# Fitting a helical minibinder to a DUF3828 protein

A protein surface rich in aspartate and glutamate is comfortable in water. A binder that covers it has to compensate each carboxylate for the water it displaces, while also fitting any nonpolar side chains that lie between the charges. That was the problem posed by this site on a DUF3828 domain-containing protein from a Fermentibacteria bacterium, where acidic and aromatic residues sit side by side.

All structures and binding effects described here were computed, and none was measured in a laboratory.

Target sequence: MKALVLTVVLACSVSASPVDTAYDLLDAVAWQDGYALEDLVSSDLYSAFTEFIDQMRALRDEDPVLVESILQSRYRGRITIADFESLNDQEILGVLLGEVVVQPDEQVMRETAEMEGRTATVVIYYFNGASVSFQMVWEDGDWRITDTSLLAYLFH

Starting binder, 94 residues: MRRFNIRKRMIRVVRRALRVLRRKKAAIERLPDGVPGKGDFLREVEEMIDELEDLLDFLENRDVSDEEVRERFVRDIREIFAFHKRLSDFLRRN

Computed backbone of the complex, before any changes:
């Protein structure tokens, strides 16, 4: 009820907003908002996302049959070779976020945040025993995600 | 502090939903006029944007209790999220 989620974690989780960044990423995933990722993840992680997309576009130009095979096997055809031609990076990222399963906020049992200098680790625990972890760095005036179990399978 | 953080989270959710639906409204507008459902989806997305703007004003009003805020937020966001899924499917088909 009123105190369970907020009171237990209040002093640890709120002061520097790394918990806000974690929830913002969950929300961006739920809404398939690929435009949000550049502000939510570190510049290094975002570059890894855009480099993957560029590699897929380059491979498409050389071997479109191979790319179609990768898209079918990896993403079950949710994103097509035509999408790589017609969509910008942010729109492609939004489609890929649709592969990620996010539990409703009502299922969150608690959050933890551990901060040391310019790094942070946030973990969200769910009532069903699942958890999602977020590694973060302070970059450009906010906490940015450098690694997360939420997105682990998207860009392999 | 605790009440502030809950409303802060809800406001962030509503602001994202607005950004997402406004982008998709523009995508509907770019479709050819003959696409079946374009007019209906355009009307519906405009209604959902208006509802989100009303919800944002409601959440920013300090006079309403946290319980009323939560009940209104959960109800409205579920409706709009279900619409967003239908709209996303429509845009991918067209």
């Amino acid at each position: 009820m009123k105190a369970l989620v907020l009171t237990v974690v209040l002093a640890c989780s709120v002061s520097a907003s790394p918990v806000d960044t974690a929830y913002d990423l969950l929300d961006a995933v739920a809404w398939q908002d690929g435009y949000a990722l550049e502000d939510l993840v570190s510049s290094d992680l975002y570059s890894a996302f855009t480099e993957f997309i560029d590699q897929m576009r380059a491979l498409r130009d050389e071997d479109p049959v191979l790319v179609e095979s990768i898209l079918q096997s990896r993403y079950r055809g949710r994103i097509t070779i035509a999408d790589f031609e017609s969509l910008n990076d942010q729109e492609i990222l939004g489609v890929l976020l649709g592969e990620v399963v996010v539990q409703p906020d009502e299922q969150v049992m608690r959050e933890t945040a551990e901060m040391e200098g310019r790094t942070a680790t946030v973990v969200i625990y769910y009532f069903n025993g699942a958890s999602v972890s977020f590694q973060m760095v302070w970059e450009d005036g906010d906490w940015r995600i450098t690694d997360t179990s939420l997105l682990a399978y998207l860009f392999h | 502090m605790r009440r502030f953080n809950i409303r802060k989270r809800m406001i962030r959710v509503v602001r994202r939903a607005l950004r997402v639906l406004r982008r998709k409204k523009a995508a509907i507008e770019r479709l050819p006029d003959g696409v079946p459902g374009k007019g209906d989806f355009l009307r519906e997305v405009e209604e959902m944007i208006d509802e989100l703007e009303d919800l944002l004003d409601f959440l920013e009003n300090r006079d309403v209790s946290d319980e009323e805020v939560r009940e209104r937020f959960v109800r409205d966001i579920r409706e709009i999220f279900a619409f967003h899924k239908r709209l996303s499917d429509f845009l991918r088909r067209n």

The starting binder met the target with its first and third helices. On helix 1, K8, R9, R12, R16 and R23 formed salt bridges to target aspartates. On helix 3, I80, F81 and H84 lay against target W31, and R92 reached target D83. Each design was built from the best design so far and compared with it.

## 1. R12K and F81V

With R12K and F81V, the binder was predicted to bind much more weakly. On helix 1, K12 preserved the salt bridge that arginine had made to target D24, but nearby K8 lost its bridge to target D20. On helix 3, F81 had covered target A30 and W31, whereas the smaller valine reached only W31. Either the reduced nonpolar contact or the disturbed charge pairing could have been responsible.

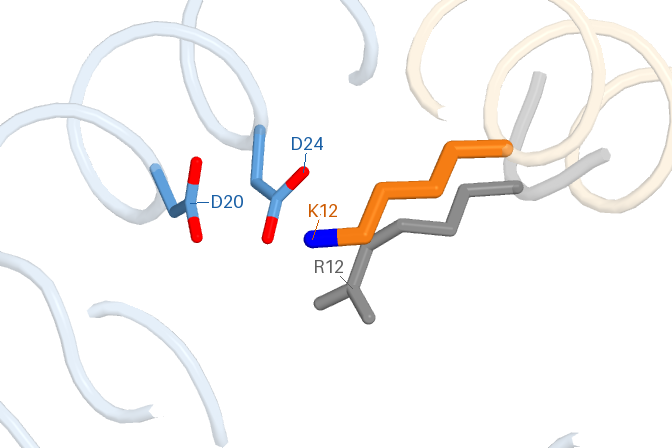
R12K beside target D20 and D24, with the old side chain in gray, the new one in orange and target residues in blue, as in all close-ups. Only one of the repeated predictions is pictured each time, with dashes for its possible hydrogen bonds; the discussion ignores those that don't recur across predictions.

## 2. R9E and R12W

The helix 1 pair R9E and R12W was predicted to weaken binding greatly. R9 had rested on target Y23 and paired with D105, while R12 had paired with target D24. The variant could not be placed reliably, so its contacts were unknown. Putting a negative charge and a bulky neutral ring where two cations had faced aspartates was a plausible cause.

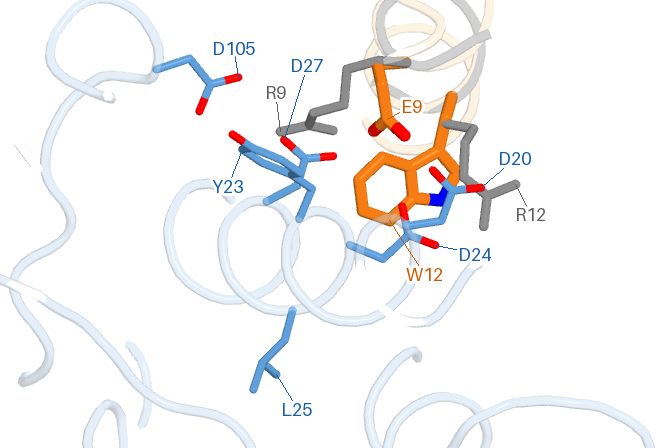
R9E and R12W laid onto the earlier design's pose, near target D20, Y23, D24, D27 and D105.

## 3. R9K and R16N

Predicted binding was far weaker with R9K and R16N, and no dependable binding arrangement emerged. R16 had stretched from helix 1 across target D27, A28, W31 and D33, forming a salt bridge with D33. Asparagine has neither that reach nor that charge. Lysine kept the charge at position 9 but lacked arginine's flat guanidinium group, which suits an aromatic neighbor such as target Y23.

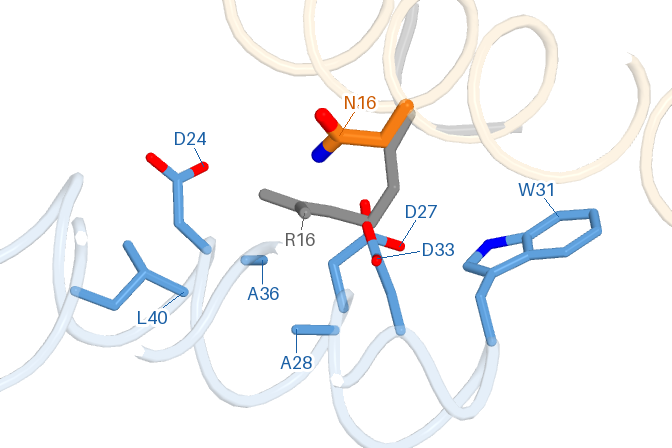
R16N laid onto the earlier design's pose, with target D27, A28, W31 and D33 among the residues drawn.

## 4. V20F and R23N

A design carrying V20F and R23N was predicted to bind much more weakly. Both helix 1 positions had faced target D33: V20 sat against it, and R23 paired with its charge while leaning on target Y35. The variant's placement was uncertain. Phenylalanine may have crowded the loop holding D33, and asparagine could not supply a salt bridge.

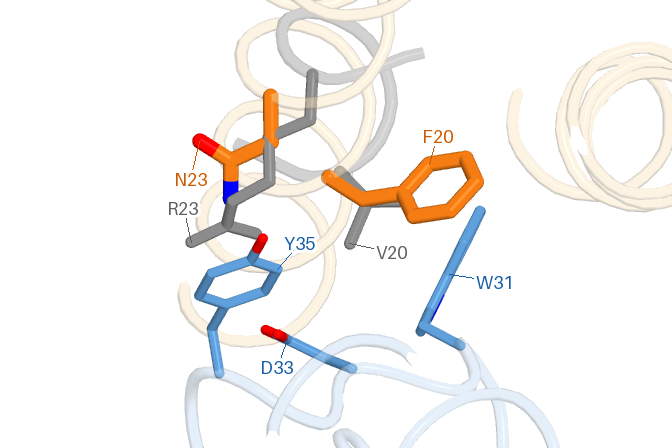
V20F and R23N near target W31, D33 and Y35.

## 5. R23F and R92K

Combining R23F with R92K gave much weaker predicted binding. The binder shifted, and F23 lay against target E91 instead of D33 and Y35. On helix 3, R92 had hydrogen-bonded to the backbone of target R78, paired with D83 and touched V95. K92 only grazed target R78, suggesting that positive charge alone might not replace arginine's several hydrogen-bond donors.

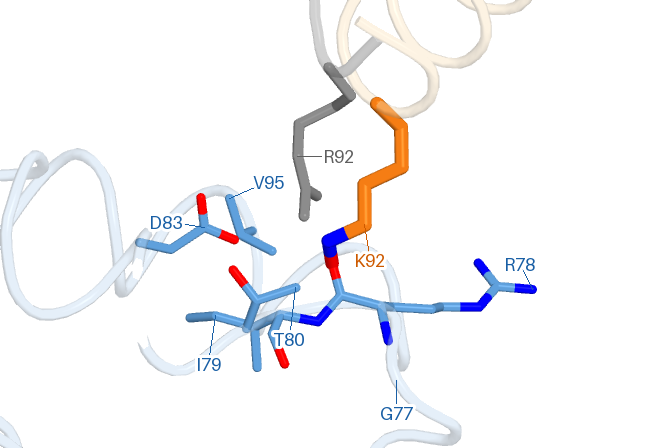
R92K with target R78, D83, V95 and neighboring residues.

## 6. A17G and R23E

The binder with A17G and R23E in helix 1 was predicted to bind far more weakly. Glycine removed the methyl group that had rested on target W31, and E23 found no lasting partner, possibly because target D33 repelled it. In the shifted pose, binder F4 met target Y23, the V13 backbone hydrogen-bonded to target W31, and H84 bonded to that tryptophan's backbone. These gains evidently did not compensate.

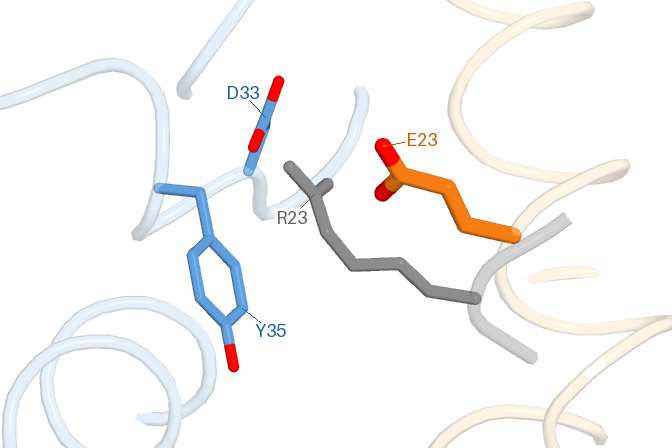
R23E near target D33 and Y35.

## 7. I28L and E71A

I28L in helix 1 and E71A in helix 3 were together predicted to make binding tighter. Neither position touched the target consistently, before or after. Elsewhere, R12 added a salt bridge to target D20 and settled against D24.

The contacts did not show how these substitutions acted. Leucine and alanine both favor helices, and removing a glutamate may have reduced repulsion from the acidic surface. Both were carried forward in the new best design so far.

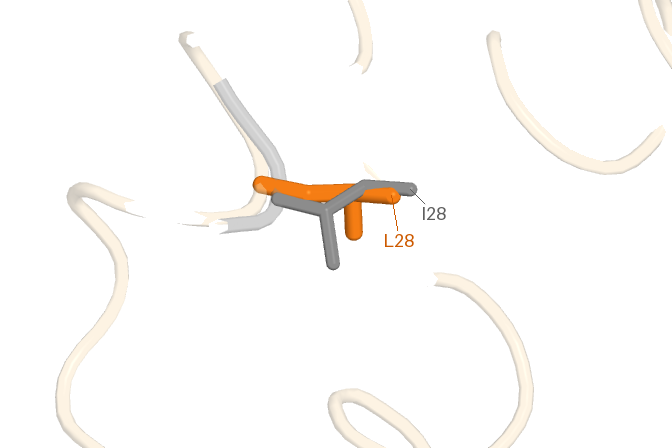
I28L, with no target residue close enough to be drawn.

## 8. R9K and R23W

Introducing R9K and R23W made predicted binding much weaker. In the best design so far, R9 lay on target Y23 and bridged both D27 and D105, while R23 engaged target D33 and Y35. The variant had no trustworthy pose. Lysine may have been less able to span the aspartates, and tryptophan offered D33 no countercharge.

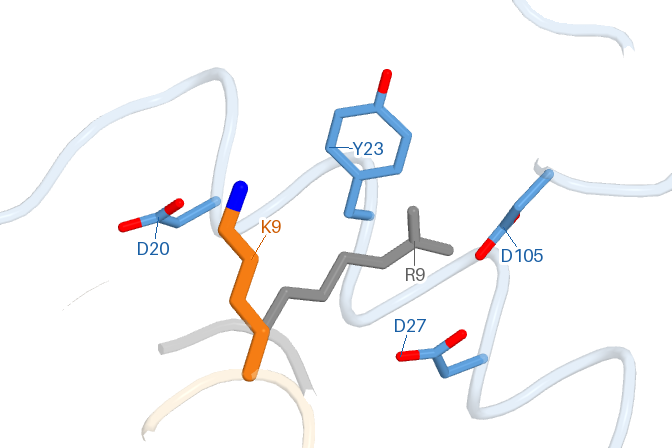
R9K near target D20, Y23, D27 and D105.

## 9. R9K and H84P

R9K paired with H84P was also predicted to bind far more weakly, with no well-defined complex. Besides altering the side chain facing target Y23, D27 and D105, this design removed a histidine that had lain against target W31 and hydrogen-bonded to its backbone. Proline lacks a backbone NH and may have distorted helix 3 as well.

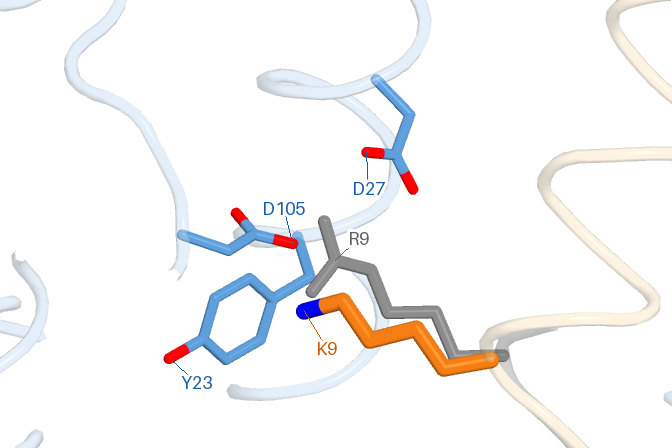
R9K laid onto the earlier design's pose, beside target Y23, D27 and D105.

## 10. R9Y and R30I

For R9Y with R30I, the prediction was much weaker binding. How the variant sat on the target remained unresolved. Binder R30, on helix 1, had only brushed target E91, so position 9 seemed the likelier cause. Tyrosine might pack against target Y23, but it could not replace the salt bridges to D27 and D105.

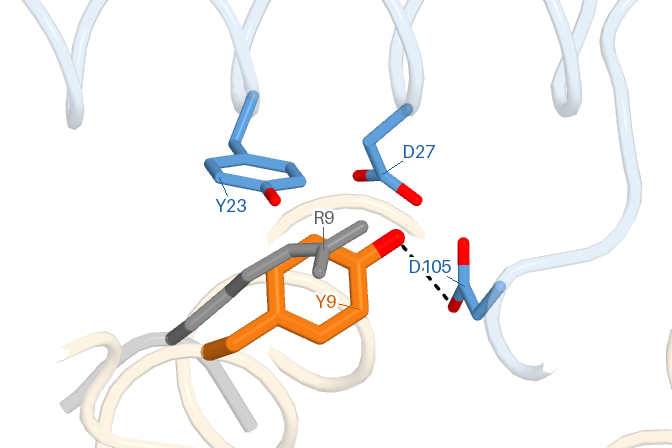
R9Y near target Y23, D27 and D105.

## 11. R9H and F81K

The substitutions R9H and F81K sharply weakened predicted binding. H9 still touched target Y23, but this shorter, mostly neutral residue made no salt bridge to D27 or D105. K81 kept contact with target W31 and lost A30, placing a charge where a nonpolar ring had been. The binder moved, and I80 came against W31. Keeping contact with the target's aromatic rings was apparently not enough.

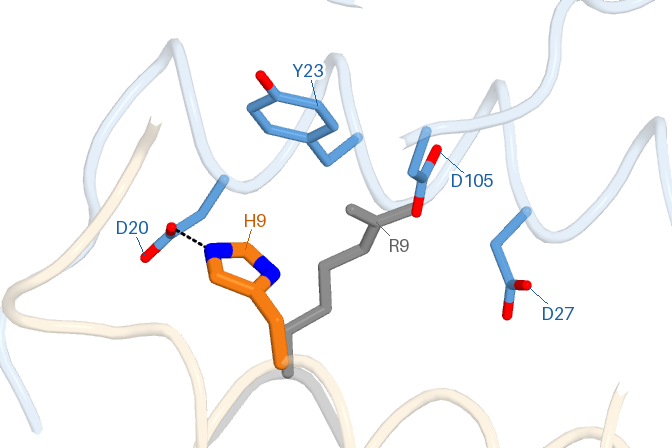
R9H beside target D20, Y23, D27 and D105.

## 12. K8E and V20Y

With K8E and V20Y on helix 1, binding was predicted to be far weaker, and no convincing pose was found. K8 had paired with target D20, which would be expected to repel glutamate. Tyrosine, like phenylalanine earlier, may have been too large for the spot where valine met target D33.

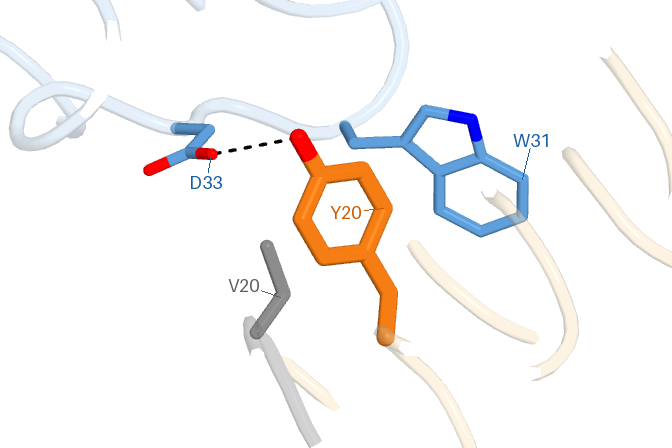
V20Y near target W31 and D33.

## 13. F81N and R92N

Two helix 3 substitutions, F81N and R92N, gave a design predicted to bind much more weakly. N81 barely reached target W31 and no longer covered A30. N92 lost the salt bridge to target D83 and the hydrogen bond to the target R78 backbone, retaining only a glancing contact. I80 gained contact with W31, but the short, neutral amides seemed poor replacements at both sites.

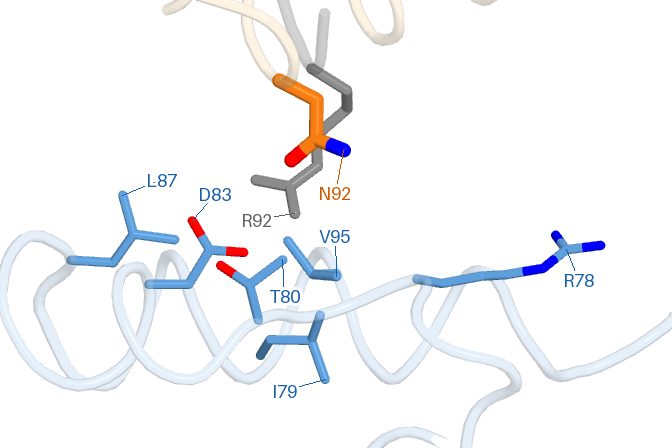
R92N with target R78, D83, V95 and surrounding residues.

## 14. V13S and A17G

The design with V13S and A17G in helix 1 was predicted to bind more tightly. V13 had hardly touched target D27 and W31. Serine hydrogen-bonded to both, with a further backbone hydrogen bond to W31, while G17 gave up most of alanine's contact with that ring. Elsewhere, R16 took over from R9 in pairing with target D27, R70 met target E106, and I80 met W31. R12 no longer packed against target D24.

A small hydroxyl group plausibly suited this polar spot better than valine's methyl groups. A17G had also appeared in design 6, which was predicted to bind far more weakly, so its own contribution remained unclear. Both substitutions were kept in the new best design so far.

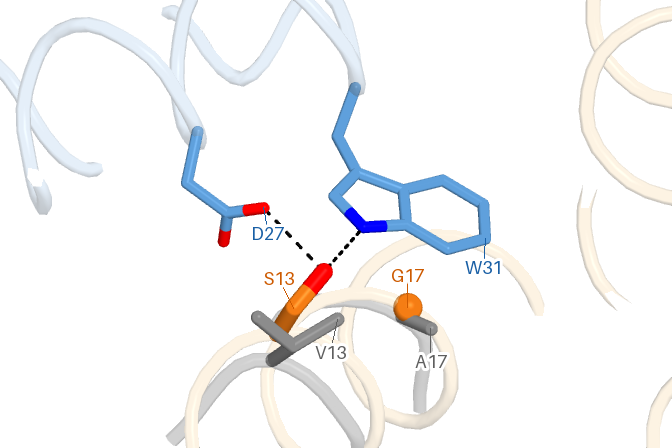
V13S and A17G beside target D27 and W31.

## 15. R16H and I77A

R16H together with I77A was predicted to bind more weakly. H16 still lay across target D27, A28, W31 and D33, but a hydrogen bond to D33 replaced the salt bridges to D27 and D33. On helix 3, A77 lost isoleucine's contact with target W31, and S13 on helix 1 also lost a hydrogen bond to it. R9 regained target D27, V20 met W31, and H84 bonded to the W31 backbone, which may have limited the damage.

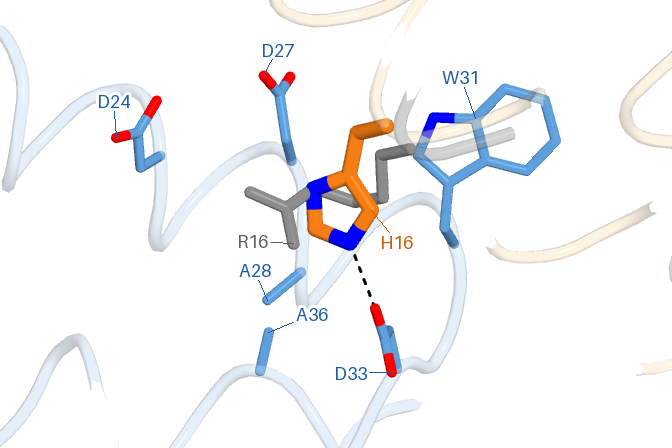
R16H with target D27, A28, W31 and D33 among the residues drawn.

## What this target wants from a binder

Design 14 was the best overall. It carried V13S, A17G, I28L and E71A, had a confidently modelled interface, and was predicted to bind much more tightly than the starting binder.

Final sequence: MRRFNIRKRMIRSVRRGLRVLRRKKAALERLPDGVPGKGDFLREVEEMIDELEDLLDFLENRDVSDEEVRARFVRDIREIFAFHKRLSDFLRRN

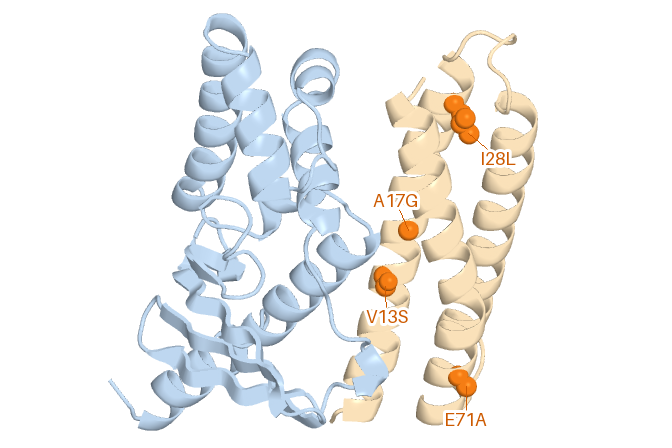
The final complex, with the target in pale blue, the binder in pale orange and side chains that differ from the start as orange spheres.

Every design changed two positions, so preferences for single residues are inferences. The predictions favored a line of long, positive side chains on helix 1: K8 and R12 facing target D20 and D24, R9 facing Y23 and D105, R16 facing D27 and D33, and R23 facing D33 and Y35. Helix 3 added R70 and R78 at target D105 and E106, though neither was varied. Binder R92 held target D83 and the target R78 backbone.

Around target W31, the predictions favored substantial nonpolar side chains at binder positions 77, 80 and 81, with H84 nearby at target Q32. On helix 1, they favored a small hydrogen-bonding serine at 13, accompanied by glycine at 17, and a compact valine at 20.

The changes to avoid, according to these predictions, were acidic residues opposite the aspartates, large rings at position 20, proline at 84, and smaller or polar replacements for F81. Even lysine was a doubtful substitute for an interface arginine, since every design containing that swap was predicted to bind much more weakly.